The target is a type II restriction endonuclease from Gammaproteobacteria.

Target sequence: MNNKPVLLEPACLKTLTAVEAHPNRSNQHEFNGVAALKTIFGTDKSKHVGRFSVRGSTVVDEVTVTWYESRESSPTRSEYRLYFQTNAVMALAVAGDDILIGLDKRGVLNFILMK

Starting nanobody: EVQLVESGGGLVQAGGSLRLFCAASGFTFGSYTMSWLRQAPGKRREWVALIFMGGAAKYADSVKDRFTISRDNAKNTVSLQMNSLKPEDTAIYFCARGREGSLDPEEDKFDYWGQGTQVTVSS

Co-folded model of the target and the binder:
């Protein structure tokens, strides 16, 4: 299941905030602080299939994610966000969990929740 | 109309270097992954290198550490710097655009191709 070594390159590891956790109970379906992924996605808005999984579990899901530039927090400073559709993996997320986001050898975009 | 035009091919001695270029037009270049593939006589096309929209790259094992893919999104170009060339690198090299939304380096995930440019490596 999810017990094999995983190589993701490039990759970004982040700790989930309260806003990012519990997305099925909020209007917030996005990751912040993901500027490291710009080397994959560039500056243009784009949609991709993301493979979500829980490390050490059989829980997996595949949904669309959307990369985009936001200026919501500052009109003169941009940041990039990664919107994700509702999925079984993020339904299990709580604040303080880590998530590893990156590309495997086949180019699959992985979101690995570590509880 | 999507167009991909390769250039920079030629004859080079083993151990030498060559730089290929691909000029892209007719689409929003920065929104797509771009790849180089090659086809040697009598063989199937094989993927060589891929560059993501933001500049991260992946390489086939056979060319890793010898080839460098790069892109200039302002000029809509992709290039392939090929160093330490071997006779086995002899092939027609094709520039290809990844399908919308795809990050996969597999050959069947590309929707547009150039005409190719010949690279010949002599011993």
């Amino acid at each position: 299941m999810n017990n094999k070594p995983v190589l993701l390159e490039p990759a970004c590891l982040k700790t989930l905030t309260a806003v990012e956790a519990h997305p099925n109970r909020s209007n917030q379906h996005e990751f912040n602080g993901v500027a490291a992924l710009k080397t994959i996605f560039g500056t243009d808005k784009s949609k991709h299939v993301g493979r979500f999984s829980v490390r050490g579990s059989t829980v997996v899901d595949e949904v669309t994610v959307t990369w985009y530039e936001s200026r919501e927090s500052s009109p003169t400073r941009s940041e990039y966000r990664l919107y994700f559709q509702t999925n079984a993996v993020m339904a299990l997320a709580v604040a303080g969990d880590d998530i590893l986001i990156g590309l495997d050898k086949r180019g699959v975009l992985n979101f690995i929740l570590m509880k | 109309e999507v167009q991909l035009v390769e250039s920079g091919g030629g004859l080079v001695q083993a151990g030498g270097s060559l730089r290929l270029f691909c000029a892209a037009s007719g689409f929003t270049f920065g929104s797509y992954t771009m790849s180089w593939l090659r086809q040697a006589p009598g063989k199937r096309r094989e993927w060589v290198a891929l560059i993501f929209m933001g500049g991260a790259a992946k390489y086939a094992d056979s060319v890793k550490d010898r080839f460098t893919i790069s892109r200039d999104n302002a000029k809509n170009t992709v290039s392939l710097q090929m160093n330490s060339l071997k006779p086995e690198d002899t092939a027609i090299y094709f520039c290809a655009r990844g399908r919308e939304g795809s990050l996969d380096p597999e050959e069947d995930k590309f929707d547009y191709w150039g005409q190719g440019t010949q690279v010949t490596v002599s011993s």

All structures and binding effects described here are computed rather than measured.

What does M53I do in the nanobody's CDR2 loop? It brings a large predicted loss. In the parent sequence, the best design so far, Met53 forms a backbone hydrogen bond with target Ile40 and rests against target Phe41. The variant cannot be placed reliably. Isoleucine is also hydrophobic, but its branch near the backbone may not fit where flexible methionine does.

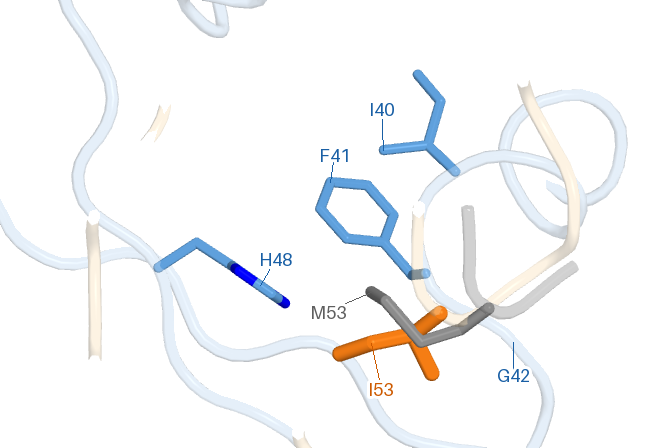
M53I near target Ile40, Phe41 and His48, with the old side chain gray, the new one orange and target residues blue. These views use one predicted model apiece and draw its polar contacts as dashes; the description keeps to bonds found in a majority of the models.

How does the CDR2 pair A56Q+K58N fare? Predicted binding is greatly reduced. Binder Ala56 normally lies against target Thr39 and bonds to its backbone, while binder Lys58 hydrogen-bonds to the backbone of target Asp104. No dependable pose emerges. Glutamine may be too bulky or asparagine too short, but this trial cannot separate them.

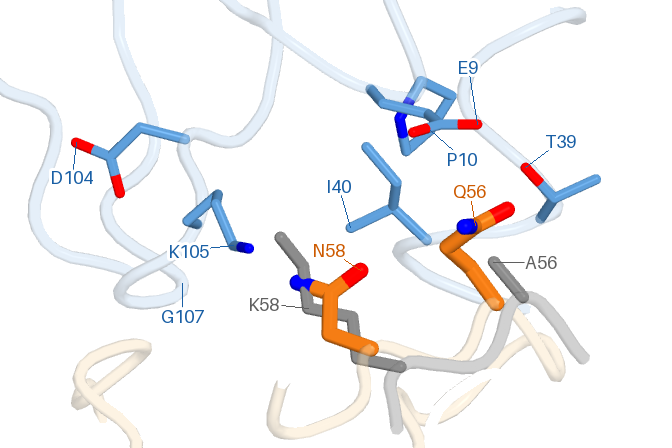
A56Q+K58N with target Pro10, Thr39 and Asp104.

What follows from G54N in CDR2? The calculation strongly disfavors it. Binder Gly54 shares a backbone hydrogen bond with target Ile40, and with asparagine the binding mode becomes uncertain. Backbones this close may leave little room for a side chain.

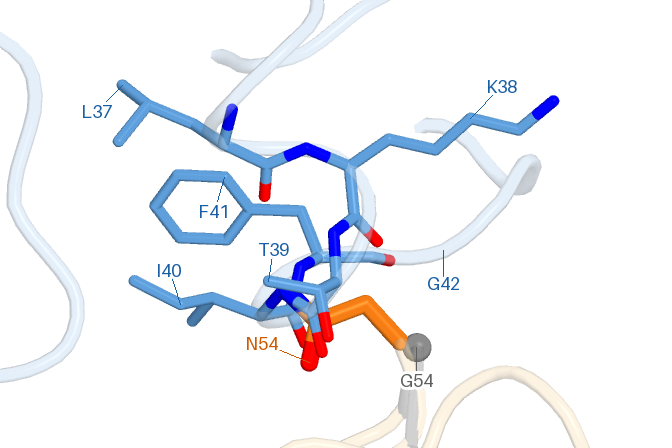
G54N laid onto the parent's pose, near target Thr39, Ile40 and Phe41.

How does L103H in CDR3 affect the design? It is predicted to be highly deleterious. Binder Leu103 nestles against the target's own Leu103 and Gly107, whereas the histidine variant has no trustworthy placement. A polar ring probably suits this nonpolar patch poorly.

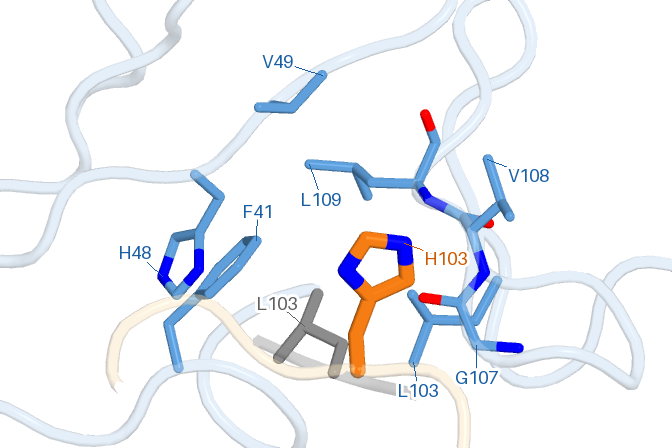
L103H laid onto the parent's pose, near target His48, Leu103 and Gly107.

What happens with G54A? Predicted binding is essentially unchanged, and the parent sequence stays. Binder Ala54 keeps the backbone bond to target Ile40 and adds packing against target Ile40 and Phe41, though in a different pose. A methyl group seems tolerable, without any net advantage.

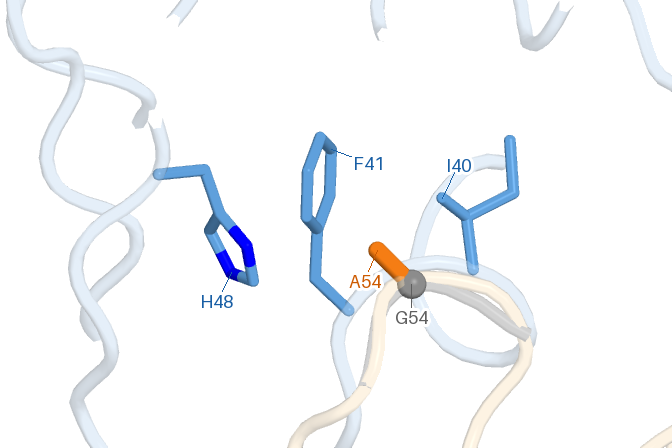
G54A with the old binder laid onto the new pose, near target Ile40, Phe41 and His48.

Where does G55N+D104N, spanning CDR2 and CDR3, leave the design? The pair is predicted to be neutral and is not kept. Binder Asn55 preserves glycine's backbone bond to target Thr39, and binder residue 104 only grazes target Arg106 and Gly107 in either form. Binder Lys58 gains a hydrogen bond to the backbone of target Glu9, and binder Asp61 a salt bridge with target Lys105, to no evident benefit.

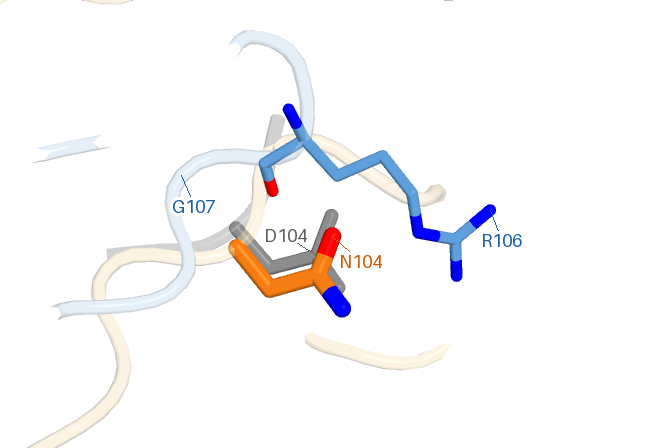
D104N with target Arg106 and Gly107.

What is the effect of G54Y? It gives a large predicted loss. The parent's backbone bond to target Ile40 can no longer be assigned, since the complex is too uncertain. Together with the asparagine and alanine results, this suggests a size limit at position 54.

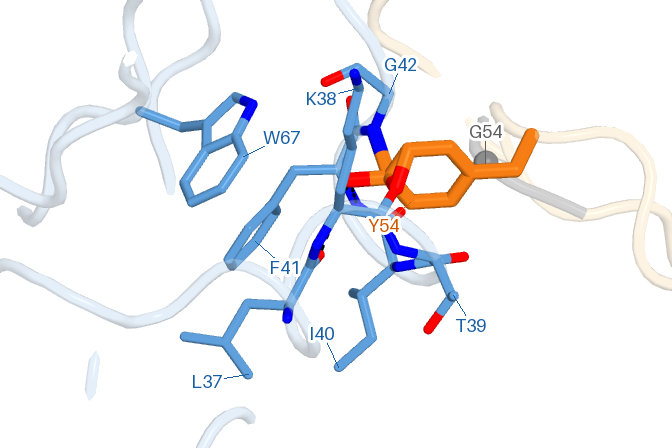
G54Y with target Lys38, Ile40, Phe41 and Trp67.

How does CDR1 respond to G30M? Predicted binding falls sharply. Binder Gly30 only brushes target Asp44, yet the variant has no convincing pose. So slight a contact hardly explains this, although a long nonpolar chain may be unwelcome beside a carboxylate.

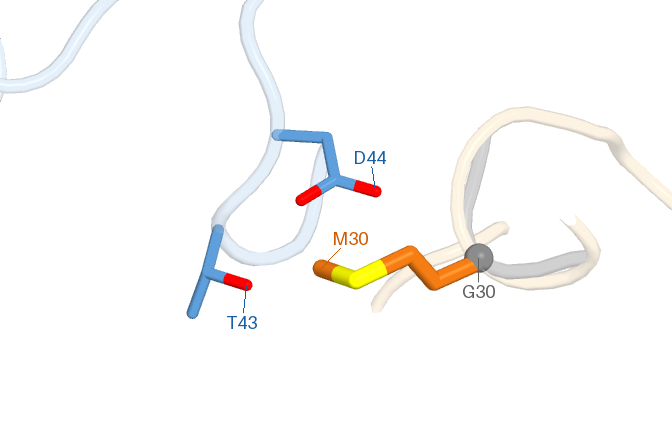
G30M laid onto the parent's pose, near target Thr43 and Asp44.

What comes of G30S+P105V, in CDR1 and CDR3? The result is a predicted gain, and both mutations enter the parent sequence. Binder Ser30 now hydrogen-bonds to target Asp44, as its neighbor Ser31 already does, while Val105 only skims target Arg106, where proline packed. Binder Lys58 gains a bond to the backbone of target Glu9, and binder Leu103 loses its packing against target Leu103. A small hydroxyl suits a carboxylate, but neither mutation is tested alone, so the credit belongs to the pair.

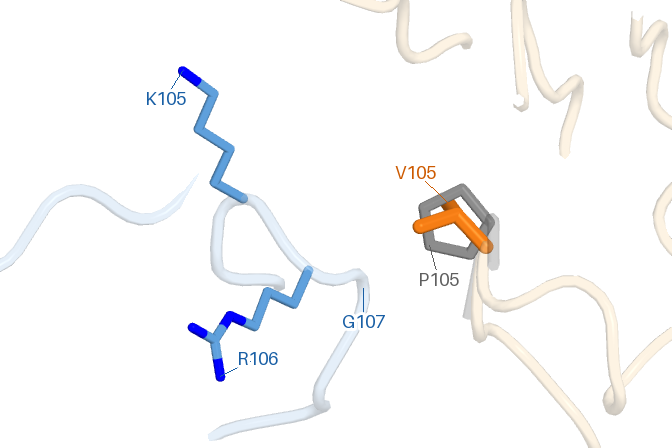
P105V with target Lys105, Arg106 and Gly107.

What does S30M do to this parent sequence? It is strongly disfavored by the calculation. Methionine removes the hydroxyl that bonds to target Asp44, and the nanobody's placement becomes doubtful. Since it also fares badly against glycine, its bulk probably matters too.

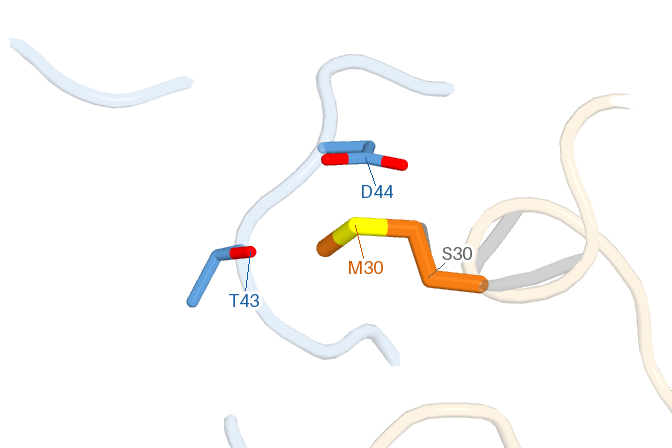
S30M laid onto the parent's pose, near target Thr43 and Asp44.

How does G54N+K58Y compare? Predicted binding is much reduced. In the parent sequence, Gly54 bonds to target Ile40, while Lys58 reaches the backbones of target Glu9 and Asp104 and leans on target Leu103. The variant's contacts are unresolved. G54N alone is already a large predicted loss, so tyrosine's share is unknown.

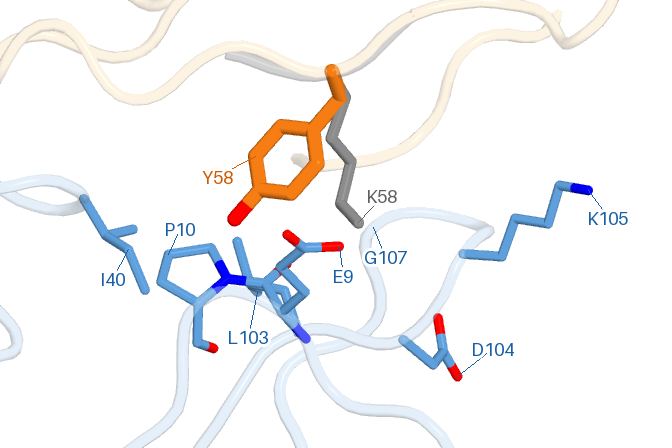
K58Y laid onto the parent's pose, near target Glu9, Leu103 and Asp104.

What about K58R+L103D? This pair is predicted to be severely deleterious, with no reliable pose. Arginine keeps the charge of binder Lys58 but changes its hydrogen-bonding geometry. Aspartate puts a charge where binder Leu103 now packs against target Ile40 and His48. Burying that charge is plausibly costly, though either mutation could contribute.

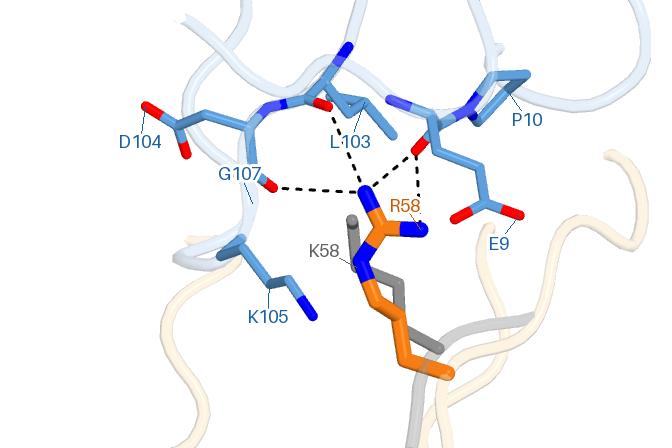
K58R with target Glu9, Leu103 and Asp104.

How does T28N in CDR1 turn out? It is predicted to be neutral and is not carried forward. Threonine and asparagine alike make only glancing contact with target Asp44, suggesting a peripheral position. Binder Lys58 loses its packing against target Leu103 at no apparent cost.

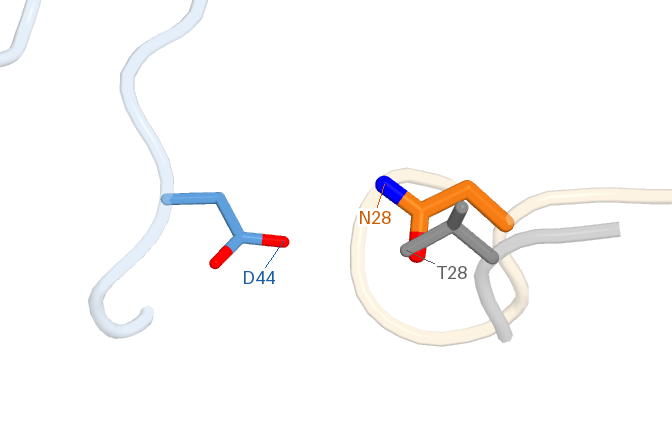
T28N with target Asp44.

What does the calculation make of L103I? It predicts a large loss. Leucine sits against target Ile40 and His48, but its isomer yields no credible complex. With histidine also disfavored, the site appears to need leucine's shape as well as its hydrophobicity.

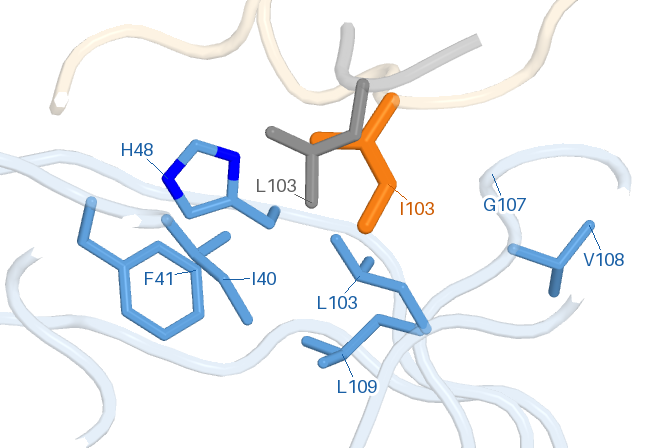
L103I with target Ile40, His48, Leu103 and Leu109.

What results from M53V+G54H? Predicted binding drops steeply. Both parent residues bond to the backbone of target Ile40, and Met53 also contacts target Phe41, while the variant's arrangement is uncertain. Branching at 53 and bulk at 54 echo earlier trials, and either might be enough.

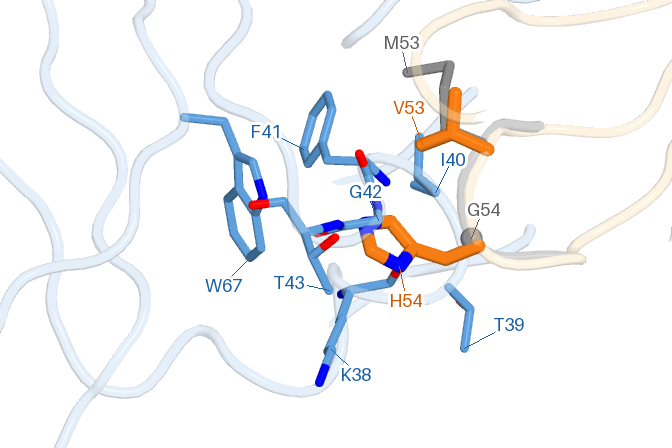
M53V+G54H laid onto the parent's pose, near target Thr39, Ile40 and Phe41.

How does CDR3 take G101L? Predicted binding is about the same, so glycine stays. The backbone hydrogen bond to target His48 gives way to packing against target Lys47 and Val49, and the pose shifts. Binder Phe52, Met53 and Ala56 gain contacts with target Gly107, His48 and Pro10, respectively, while binder Ser31, Ala56 and Lys58 lose interactions with target Asp44, Thr39 and Asp104. These changes seem to cancel.

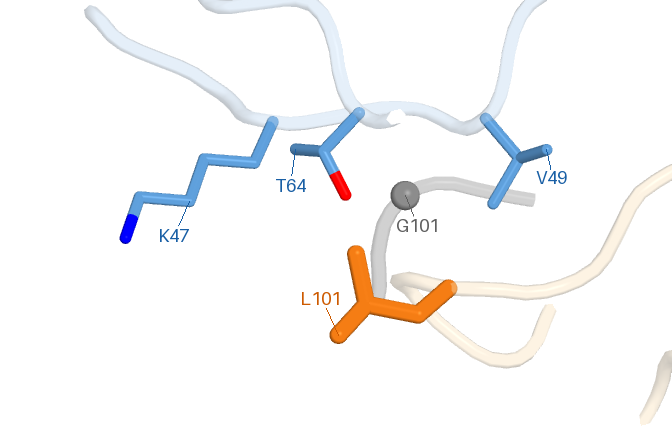
G101L with the old binder laid onto the new pose, near target Lys47, Val49 and Thr64.

What does F52Y do in CDR2? It is strongly favored by the calculation and joins the parent sequence. Like phenylalanine, Tyr52 lies against target Ile40 and Leu103. Elsewhere, binder Ala56, Lys58 and Leu103 gain packing against target Pro10, Lys105 and Leu103, respectively. The interface may settle more snugly, but no modelled hydrogen bond explains the added hydroxyl's effect.

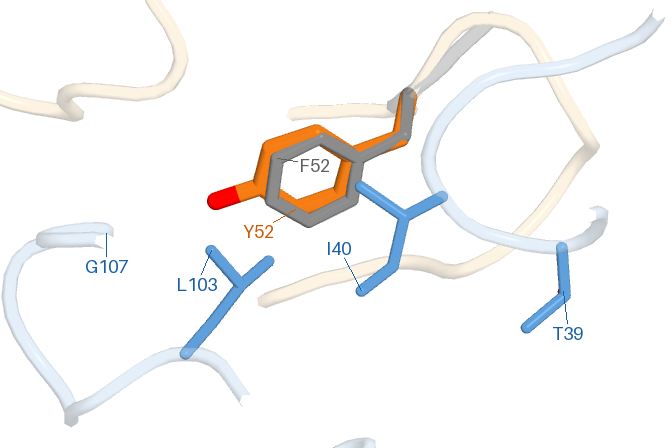
F52Y with target Thr39, Ile40, Leu103 and Gly107.

How does Y52V fare? It brings a large predicted loss, so tyrosine stays. Valine still touches target Ile40 and Leu103, but binder Ser31 loses its bond to target Asp44, and binder Ala56 and Lys58 stop packing against target Thr39 and Leu103. New contacts, from binder Met53 to target His48 and binder Glu106 to target Arg106, do not compensate. An aromatic ring probably fills this site in a way that supports its neighbors.

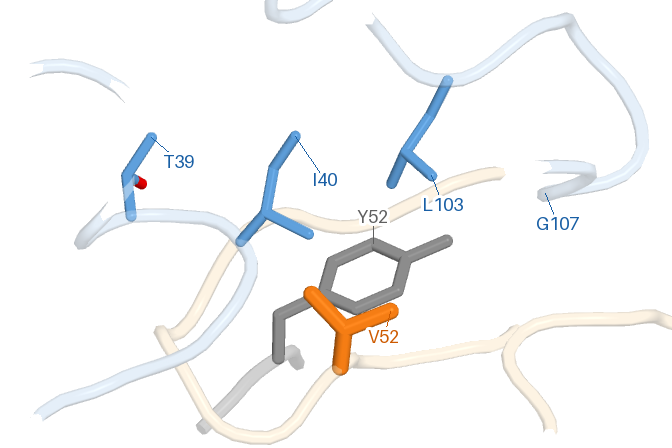
Y52V with target Thr39, Ile40, Leu103 and Gly107.

The best design of the series carries G30S+F52Y+P105V, with a confidently modelled interface and predicted binding much improved over the start.

Its sequence is: EVQLVESGGGLVQAGGSLRLFCAASGFTFSSYTMSWLRQAPGKRREWVALIYMGGAAKYADSVKDRFTISRDNAKNTVSLQMNSLKPEDTAIYFCARGREGSLDVEEDKFDYWGQGTQVTVSS

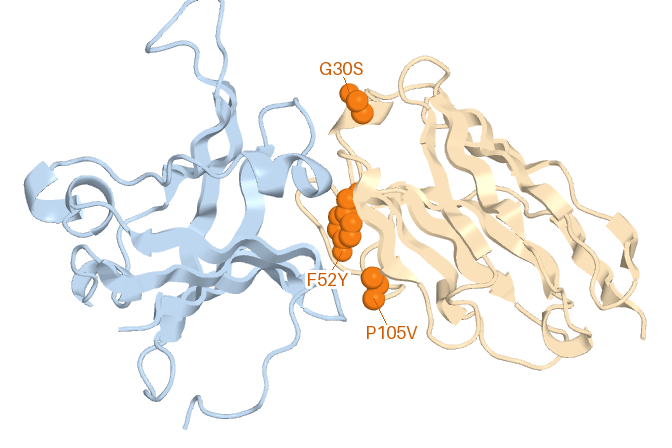
The whole final complex, with the target pale blue, the binder pale orange and side chains that differ from the start as orange spheres.

Against this target, the predictions favor a binder whose residues 53 to 56 bond backbone to backbone with target Thr39 and Ile40. Within CDR2 they prefer an aromatic ring at 52, tyrosine above phenylalanine, with methionine at 53 and glycine or at most alanine at 54. Small Ala56 and long Lys58, which reaches the target backbone at Glu9 and Asp104, are worth keeping, although they are varied only in pairs.

Beyond CDR2, the calculation favors leucine at binder position 103, against target Ile40, His48, Leu103 and Leu109. The best model also has serines at 30 and 31 bonding to target Asp44, binder Val105 against target Arg106, and salt bridges from binder Asp61 and Asp104 to target Lys105 and Arg106, though their separate contributions are unknown. The predictions argue against methionine at 30, valine at 52, branching near the backbone at 53, bulk at 54, and polar or differently branched replacements at 103. Extra contacts alone do not ensure a predicted gain, particularly when the pose moves to make them.